# Side-chain swaps in a minibinder against an archaeal isopropylmalate dehydratase subunit

The target is the small subunit of an archaeal 3-isopropylmalate dehydratase, an enzyme of leucine biosynthesis. Its binding site is mostly helical and includes the end of the chain. All structures and binding outcomes here come from computation, not experiment.

Target sequence: MRIWKFGQNVDTDQIIPAEYLTTGNAKKLAAHAFAKVRPEFSKEVKEGDVIVAGENFGCGSSREHAPRALLGAGISCVIARSFARIFFRNSINIGLHLIEADVFDKIEEGDEIEINFDAGVIKNFTKNEEYKFKPLPEFMQKLLDSGGLIPYLVFAQ

Starting minibinder, 86 residues: MSNLDKLLKAAKLWNSGLKYLKDNPSEFVEDLMDDILDYMKKVYKKLSDEEKEEFVEEFYKGIEDIPEDEDMLEKQKKALEELQEQ

This is the structural model for those sequences.
């Protein structure tokens, strides 16, 4: 698990530039994720990687292409101090896990962390630290685990 | 899954959100419930009259899993009215 650290007010154009919104395909969008601000991301990101950011992650225009690009890149979770309301809504609807936690100044790239979504705990083994967050309710966890609202509702289980 | 089965599953999820909001105010859960209701409206339109009658009956059975206050019951009744009025 690699940690990708970004700053404050990471907007949807930074996450996925507008010129690439010609497709809804997650893998195609992922190829251009952060292309303007961190071009190595699409080349080096691996399944299970995590984003750490500050305030207002996903601000700017409302579009599901942004969380879809991150999901297509294999991002397992975004940890931020806060999220734009629309980005949060779109992320839940497609199964992108989000954690609201004030850990921007505590977690660095290269740290080794473990996330327990049910217990609401992030363990940092590199720093021997533990951070708490409020878990999403169980019914929302089930949505995320199913891959979002529509998969949850249309597939038998 | 039939359209009726999908609608019943969506209604159960919507009721879980409503129950959660009683003690846990959350704009994120409110937004999710709006999305669920929008889905329910689309699927309800596809039901036969017989399926609509069955849904209404089953929806009221699900009310027993909802908190015991008039505000929650009013929201459930309003949601059903919105489905029926389209």
């Amino acid at each position: 698990m690699r940690i990708w650290k970004f700053g404050q007010n990471v907007d949807t154009d930074q996450i996925i530039p507008a010129e690439y919104l010609t497709t809804g395909n997650a893998k195609k969008l992922a190829a251009h994720a952060f292309a303007k601000v961190r071009p190595e991301f699409s080349k080096e990101v691996k399944e299970g990687d995590v984003i750490v950011a500050g305030e207002n992650f996903g601000c700017g225009s409302s579009r599901e292409h942004a969380p879809r690009a991150l999901l297509g890149a294999g991002i397992s979770c975004v940890i931020a101090r806060s999220f734009a309301r629309i980005f949060f809504r779109n992320s839940i609807n497609i199964g992108l896990h989000l954690i609201e936690a004030d850990v921007f100044d505590k977690i660095e790239e290269g740290d080794e962390i473990e996330i327990n979504f049910d217990a609401g705990v992030i363990k940092n083994f590199t720093k021997n630290e533990e951070y708490k967050f409020k878990p999403l309710p169980e019914f929302m966890q089930k949505l995320l685990d199913s891959g979002g609202l529509i998969p949850y509702l249309v597939f038998a289980q | 899954m039939s359209n009726l089965d999908k609608l019943l599953k969506a209604a159960k999820l919507w009721n879980s959100g409503l129950k959660y909001l009683k003690d846990n105010p959350s704009e994120f859960v409110e937004d999710l419930m709006d999305d669920i209701l929008d889905y329910m409206k689309k699927v309800y339109k596809k039901l036969s009259d017989e399926e609509k009658e069955e849904f209404v009956e089953e929806f009221y059975k699900g009310i027993e899993d909802i908190p015991e206050d008039e505000d929650m019951l009013e929201k459930q009744k309003k949601a059903l009215e919105e489905l029926q009025e389209q």

The site comprises a polar patch (target R85, R89 and N93, beside F88), a hydrophobic middle (F139, M140, L143 and L149) and the terminal stretch from I150 to Q157. The binder meets it mainly with its first two helices. Each variant is made from, and compared with, the best design so far, called the working design.

## 1. L32F

Consider L32F, which is predicted to hurt binding severely. Binder L32, in helix 2, rests against target M140, L143 and L149. With phenylalanine there, no reliable complex emerges. A rigid ring may fit this hydrophobic surface poorly, but there are no new contacts to confirm that.

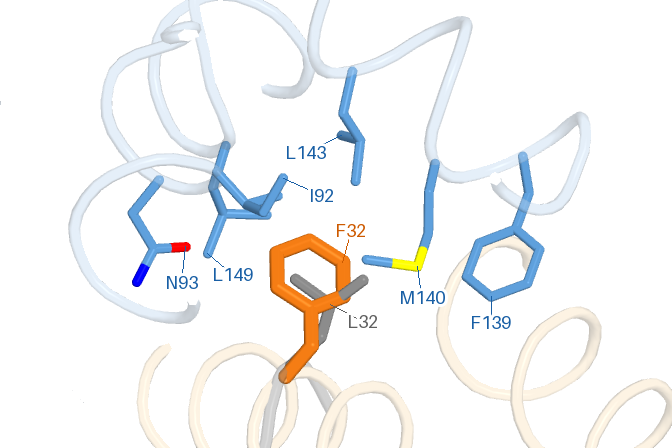
L32F near target M140, L143 and L149, with the old side chain gray, the new one orange and target residues blue. Each close-up shows one of several predicted models, with close polar atoms joined by dashes; some don't hold up in repeat predictions, and the text doesn't count them.

## 2. F28L

Taken alone, the F28L variant is expected to bind less tightly than the working design. Binder F28, in helix 2, lies against target R85 and F88. Leucine keeps F88 but exchanges R85 for R89 and M140, while binder L32 shifts from target L143 to I92. The shorter, branched side chain seems to settle differently and disturb the neighboring packing.

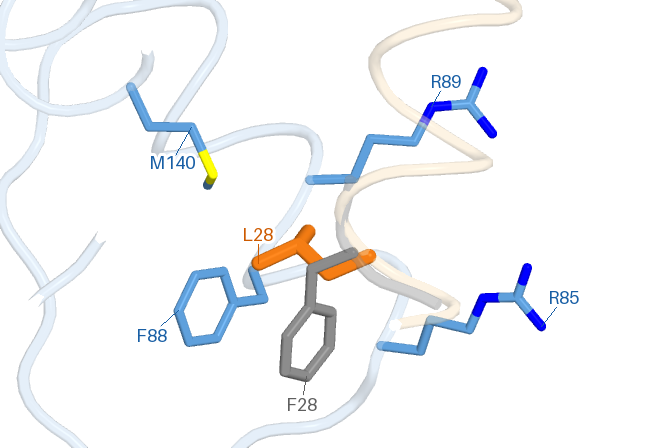
F28L with target R85, F88, R89 and M140.

## 3. K9F

Following K9F, predicted binding is far worse. Binder K9, in helix 1, touches target Y152 and L153 and hydrogen-bonds to the backbone of Y152 and F155. The variant finds no dependable placement, plausibly because phenylalanine cannot donate those bonds.

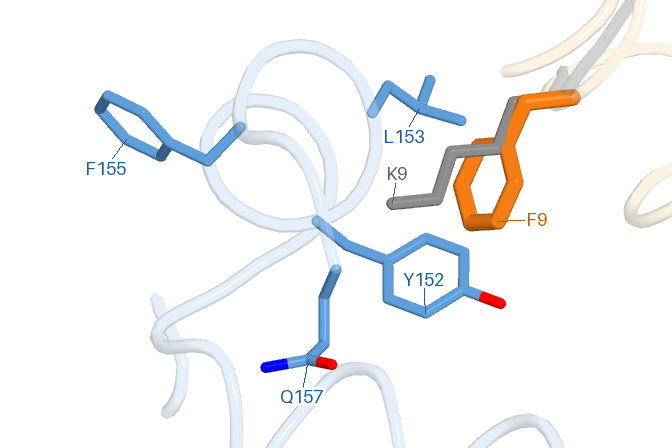
K9F, laid onto the earlier design's pose, with target Y152, L153, F155 and Q157.

## 4. K9A

In silico, K9A should lower affinity sharply. Alanine removes both the amine that bonds to the target backbone and most of the chain that lies along Y152 and L153, and the complex becomes uncertain. Since a small residue fares as badly as a large one, crowding alone is an unlikely explanation.

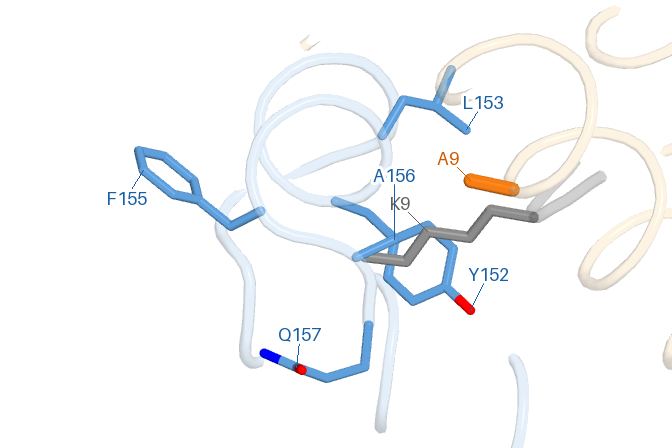
K9A beside target Y152, L153, F155, A156 and Q157.

## 5. K9L

Against this target, the K9L variant is a much poorer predicted binder than the working design. Leucine offers a nonpolar surface for target Y152 and L153, yet no convincing complex forms. Lysine's charged, hydrogen-bonding tip therefore appears to be what is missed.

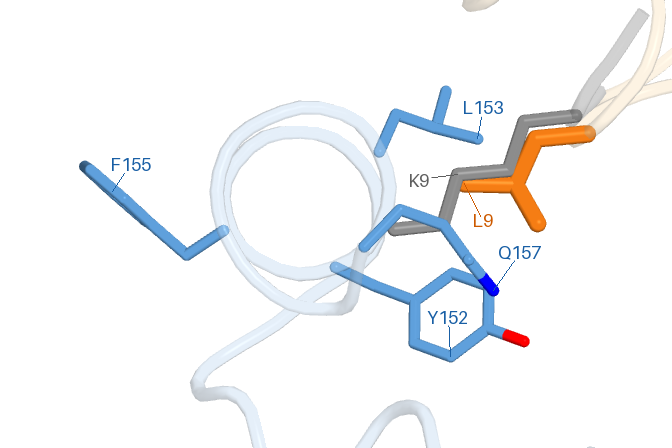
K9L with target Y152, L153, F155 and Q157.

## 6. K9H

Next comes K9H, which is computed to weaken binding. Histidine keeps the bond to the backbone of target Y152 and touches Y152, L153, A156 and Q157, but loses the bond to F155. Binder K6, A10 and Y39 also part from target V154, L153 and I150, respectively. A short, mostly neutral donor apparently replaces lysine only in part.

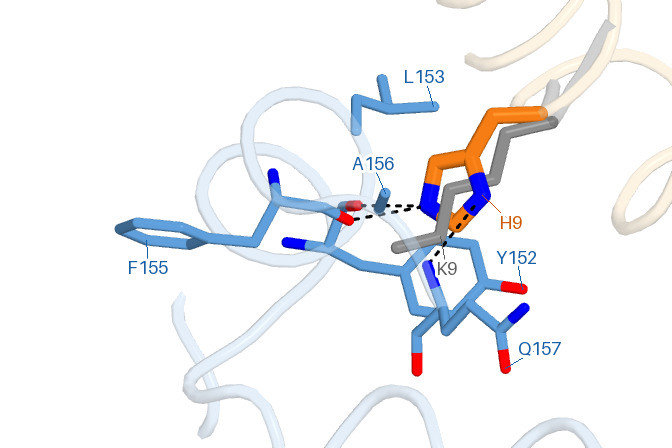
H9 in the K9H variant, among target Y152, L153, F155, A156 and Q157.

## 7. L32W

On its own, L32W is expected to loosen binding. Tryptophan retains target M140 and L143, exchanges L149 for F139 and hydrogen-bonds to N93. Farther away, binder M1 loses target A156, K6 loses V154, and K9 trades its backbone bond to Y152 for one to A156, suggesting that the ring displaces the binder.

Tryptophan is larger than phenylalanine yet does less harm, so size is not the whole story. The bond to N93 may partly compensate.

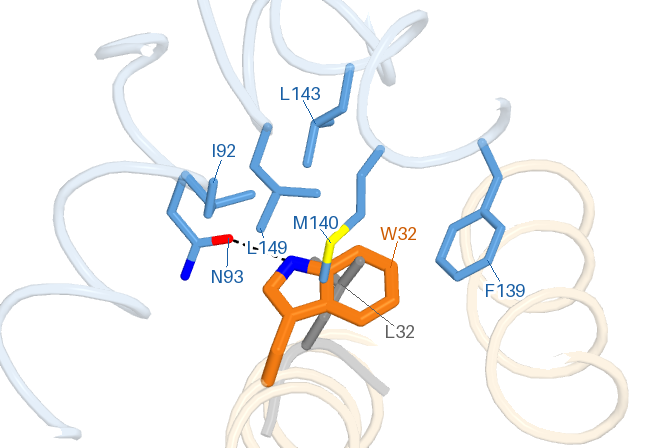
L32W with target N93, F139, M140, L143 and L149.

## 8. M1L

After M1L, the target should be bound about as well as before. Binder M1, in the opening loop, touches target F155 and A156, whereas leucine touches only A156. The F155 contact seems to contribute little, and methionine stays.

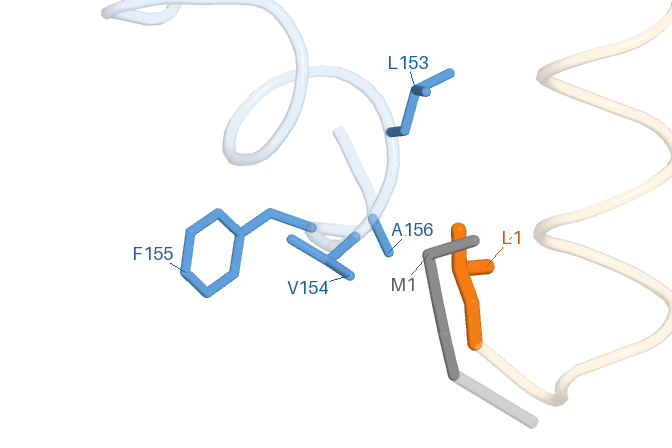
M1L near target L153, V154, F155 and A156.

## 9. A10R+L32N

In silico, A10R+L32N should reduce affinity greatly. Binder A10, in helix 1, sits against target L153, and L32 against M140, L143 and L149. The variant yields no trustworthy complex. Both swaps bring polar groups to hydrophobic surfaces, and arginine adds bulk, but their effects cannot be separated.

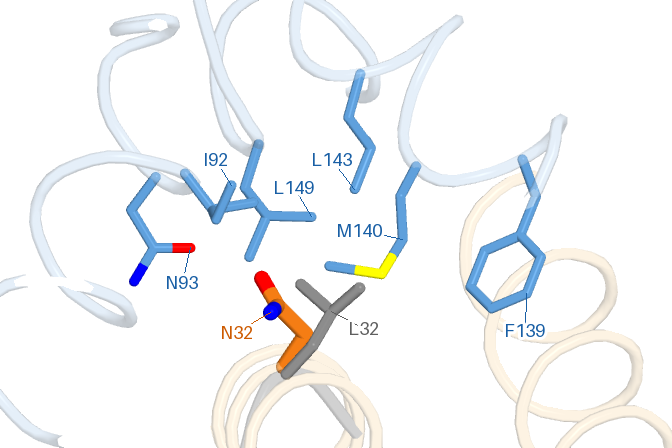
The L32N swap, laid onto the earlier design's pose, with target M140, L143 and L149.

## 10. K6E+L13F

The K6E+L13F variant is predicted to be a far worse binder than the working design. Both positions lie in helix 1, where K6 touches target V154 and L13 meets F139, L143 and Y152. No settled binding mode is found. The charge reversal, the added ring or their combination could be responsible.

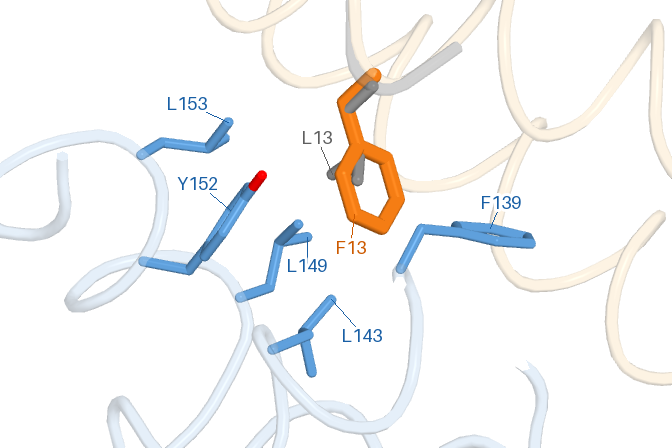
The L13F swap with target F139, L143, L149, Y152 and L153.

## 11. K6Q

Turning to K6Q, this swap is predicted to help binding. Glutamine touches target V154 just as lysine does, so the contacts do not explain the gain. A neutral side chain may simply be easier to accommodate beside valine. Q6 enters the working design.

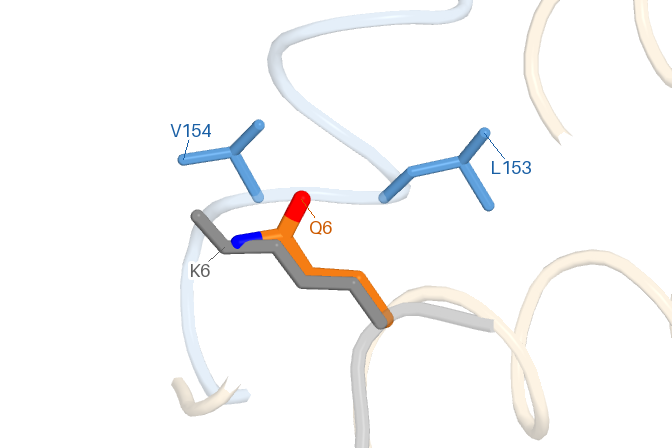
K6Q beside target L153 and V154.

## 12. M1R

As a single swap, M1R may well tighten binding, according to the prediction. Methionine now touches only target A156. Arginine lies against V154 and hydrogen-bonds to the backbone of L153 and A156, while binder K9 gains backbone bonds to A156 and Q157.

Carbonyl groups at the end of a helix often lack partners, and a long, positive donor is well suited to reach them, which probably accounts for the improvement. R1 is carried forward with Q6.

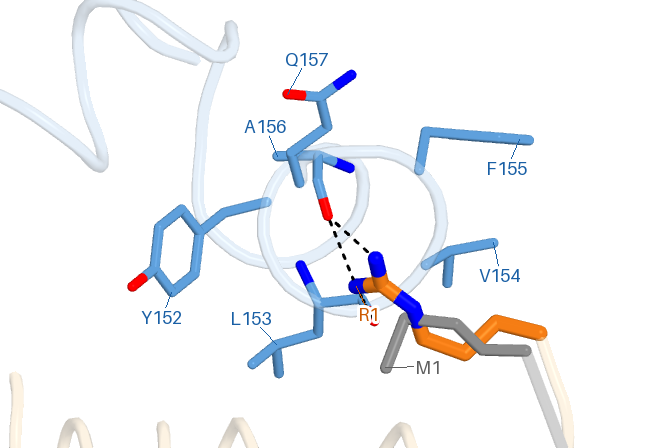
M1R with the target stretch from Y152 to Q157.

## 13. L13F

Following L13F, binding is expected to be weaker. Phenylalanine keeps leucine's contacts with target F139, L143 and Y152 and adds M140. However, binder V29 moves from target F139 to M140, and L32 from L143 to I92, so the ring appears to gain surface at its neighbors' expense.

This swap may thus have contributed to the loss in variant 10, although the background design differs.

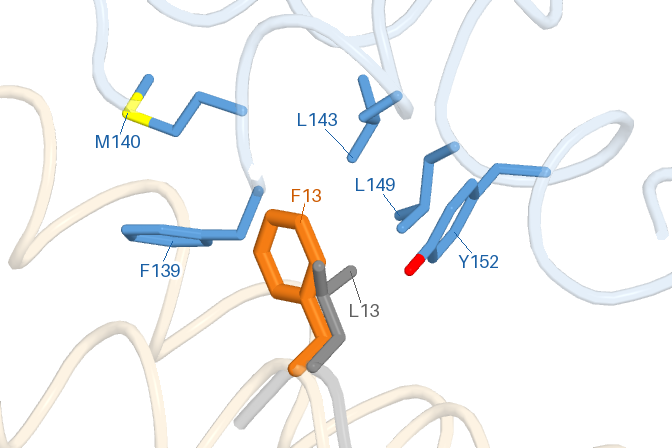
L13F among target F139, M140, L143 and Y152.

## 14. K9R

In silico, K9R should leave affinity about unchanged. Binder K9 now bonds to the backbone of target A156 and Q157. Arginine bonds to that of Y152 and Q157 and still lies along Y152 and L153. Together with the earlier swaps here, this suggests that a long, positive donor matters more than its exact partners. Lysine is retained.

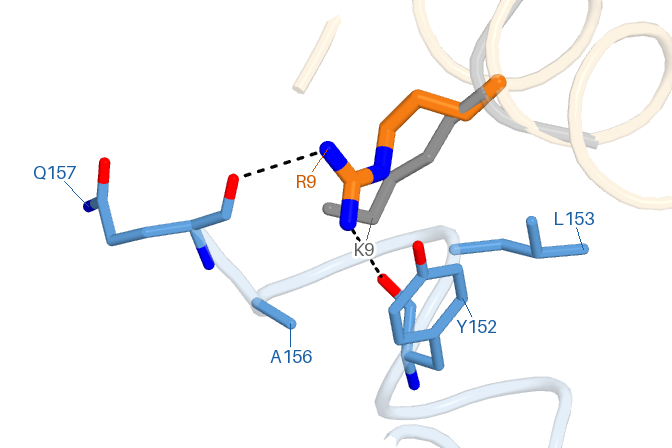
K9R with target Y152, L153, A156 and Q157.

## 15. I36T+Y39F

For this target, I36T+Y39F makes a better predicted binder than the working design. Both positions are in helix 2. Binder I36 rests against target L149, which the smaller threonine only grazes. Binder Y39 meets I150 and L153, and phenylalanine reaches V154 as well. Elsewhere, binder D31 gains a salt bridge with target R89, and F28 leaves R85.

Removing the tyrosine hydroxyl may suit this aliphatic patch, and threonine may make room, but neither swap is tested separately. Both join the working design.

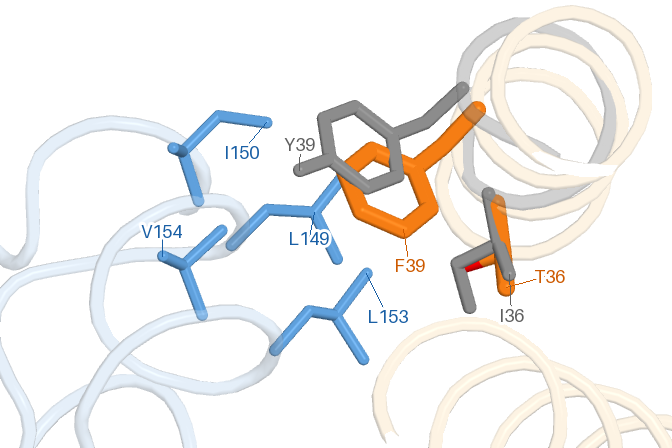
I36T+Y39F with target L149, I150, L153 and V154.

## 16. V29Y

Consider now V29Y, which is computed to hurt binding. Binder V29, in helix 2, touches target F139, and tyrosine extends to P137 and M140 too. Binder F28 regains target R85 and L32 regains L149, but the E30 salt bridge to R85 disappears, and D31 loses both its packing against R85 and its bridge to R89. The larger ring probably shifts the helix, costing more at the polar patch than it gains.

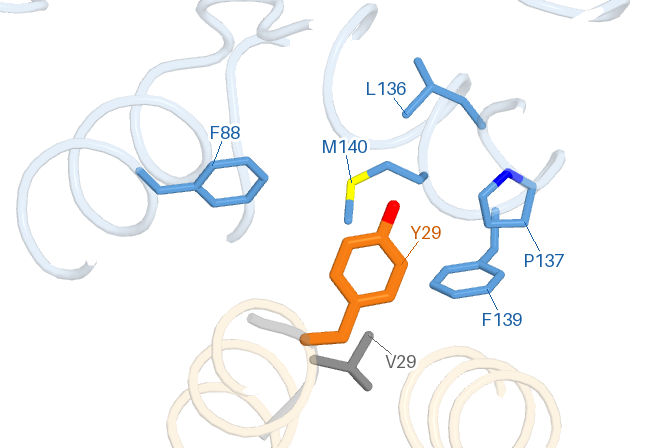
V29Y near target P137, F139 and M140.

## 17. V56A

Taken alone, V56A is expected to bind about as tightly as the working design. The position lies in binder helix 3, and neither valine nor alanine makes lasting contact with the target, consistent with a neutral result. Valine stays.

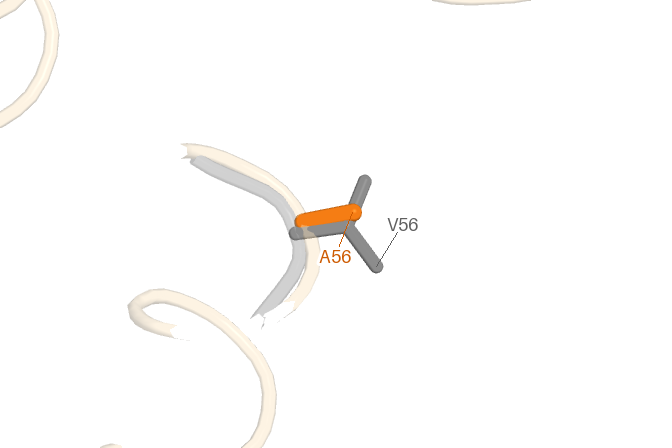
V56A, with no target residue close enough to be drawn.

## 18. F28M

With F28M, predicted binding is about the same. Binder F28 now touches target F88 and E100, and methionine keeps only F88. The salt bridge from binder D31 to target R89 is also lost, without evident cost.

An aromatic ring thus seems dispensable here. Flexible methionine may adapt better than branched leucine, though the two are tested in different backgrounds. Phenylalanine is kept.

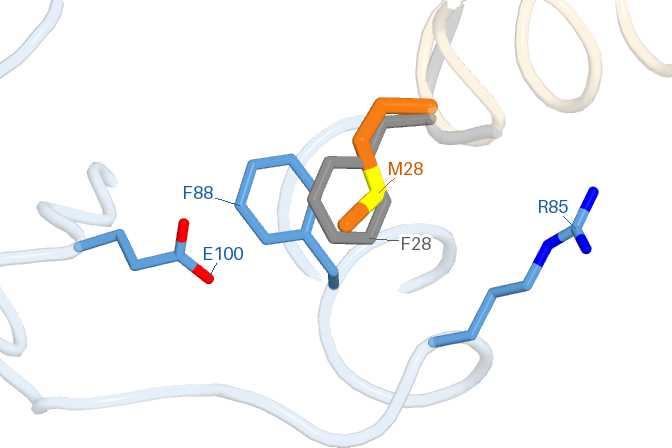
F28M with target R85, F88 and E100.

## The final design and what the target favors

The best design overall is variant 15, which carries M1R+K6Q+I36T+Y39F. It is predicted to bind far better than the starting design, with a confidently modelled interface.

Final sequence: RSNLDQLLKAAKLWNSGLKYLKDNPSEFVEDLMDDTLDFMKKVYKKLSDEEKEEFVEEFYKGIEDIPEDEDMLEKQKKALEELQEQ

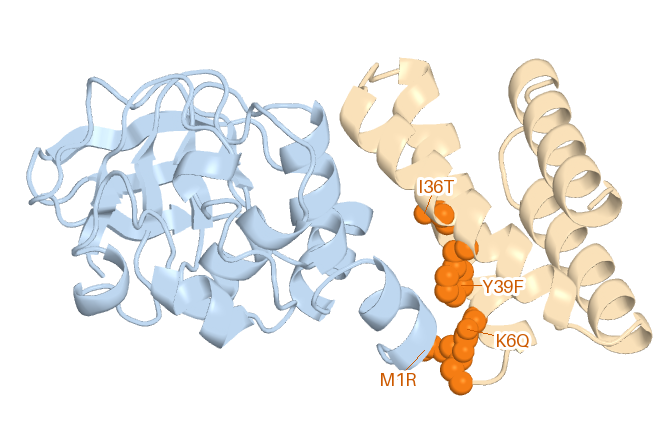
The final complex, with the target pale blue, the binder pale orange and side chains that differ from the start as orange spheres.

At the target's terminal stretch, the predictions favor long, positive hydrogen-bond donors: arginine at binder position 1 and lysine or arginine at 9, reaching the backbone between Y152 and Q157. Nonpolar residues at 9 are strongly disfavored, and histidine falls short. Beside target V154, glutamine is preferred to lysine at binder position 6. Binder F39 covers target I150, L153 and V154, but its benefit is seen only together with T36.

In the hydrophobic middle, around target F139, M140 and L143, the predictions favor modest aliphatic side chains: binder L13, V29 and L32. Aromatic replacements are best avoided at these positions, even when they add contacts. Position 28 accepts phenylalanine or methionine against target F88, while leucine does worse.

At the polar patch, the final model pairs binder E27, E30, D31 and D35 with target R85 and R89, and D35 also bonds to N93. These acidic residues are never swapped, so their value is inferred from contacts alone. Overall, the predictions favor a binder with acids facing the target's arginines, compact packing in the middle and positive donors at the end of the target's chain.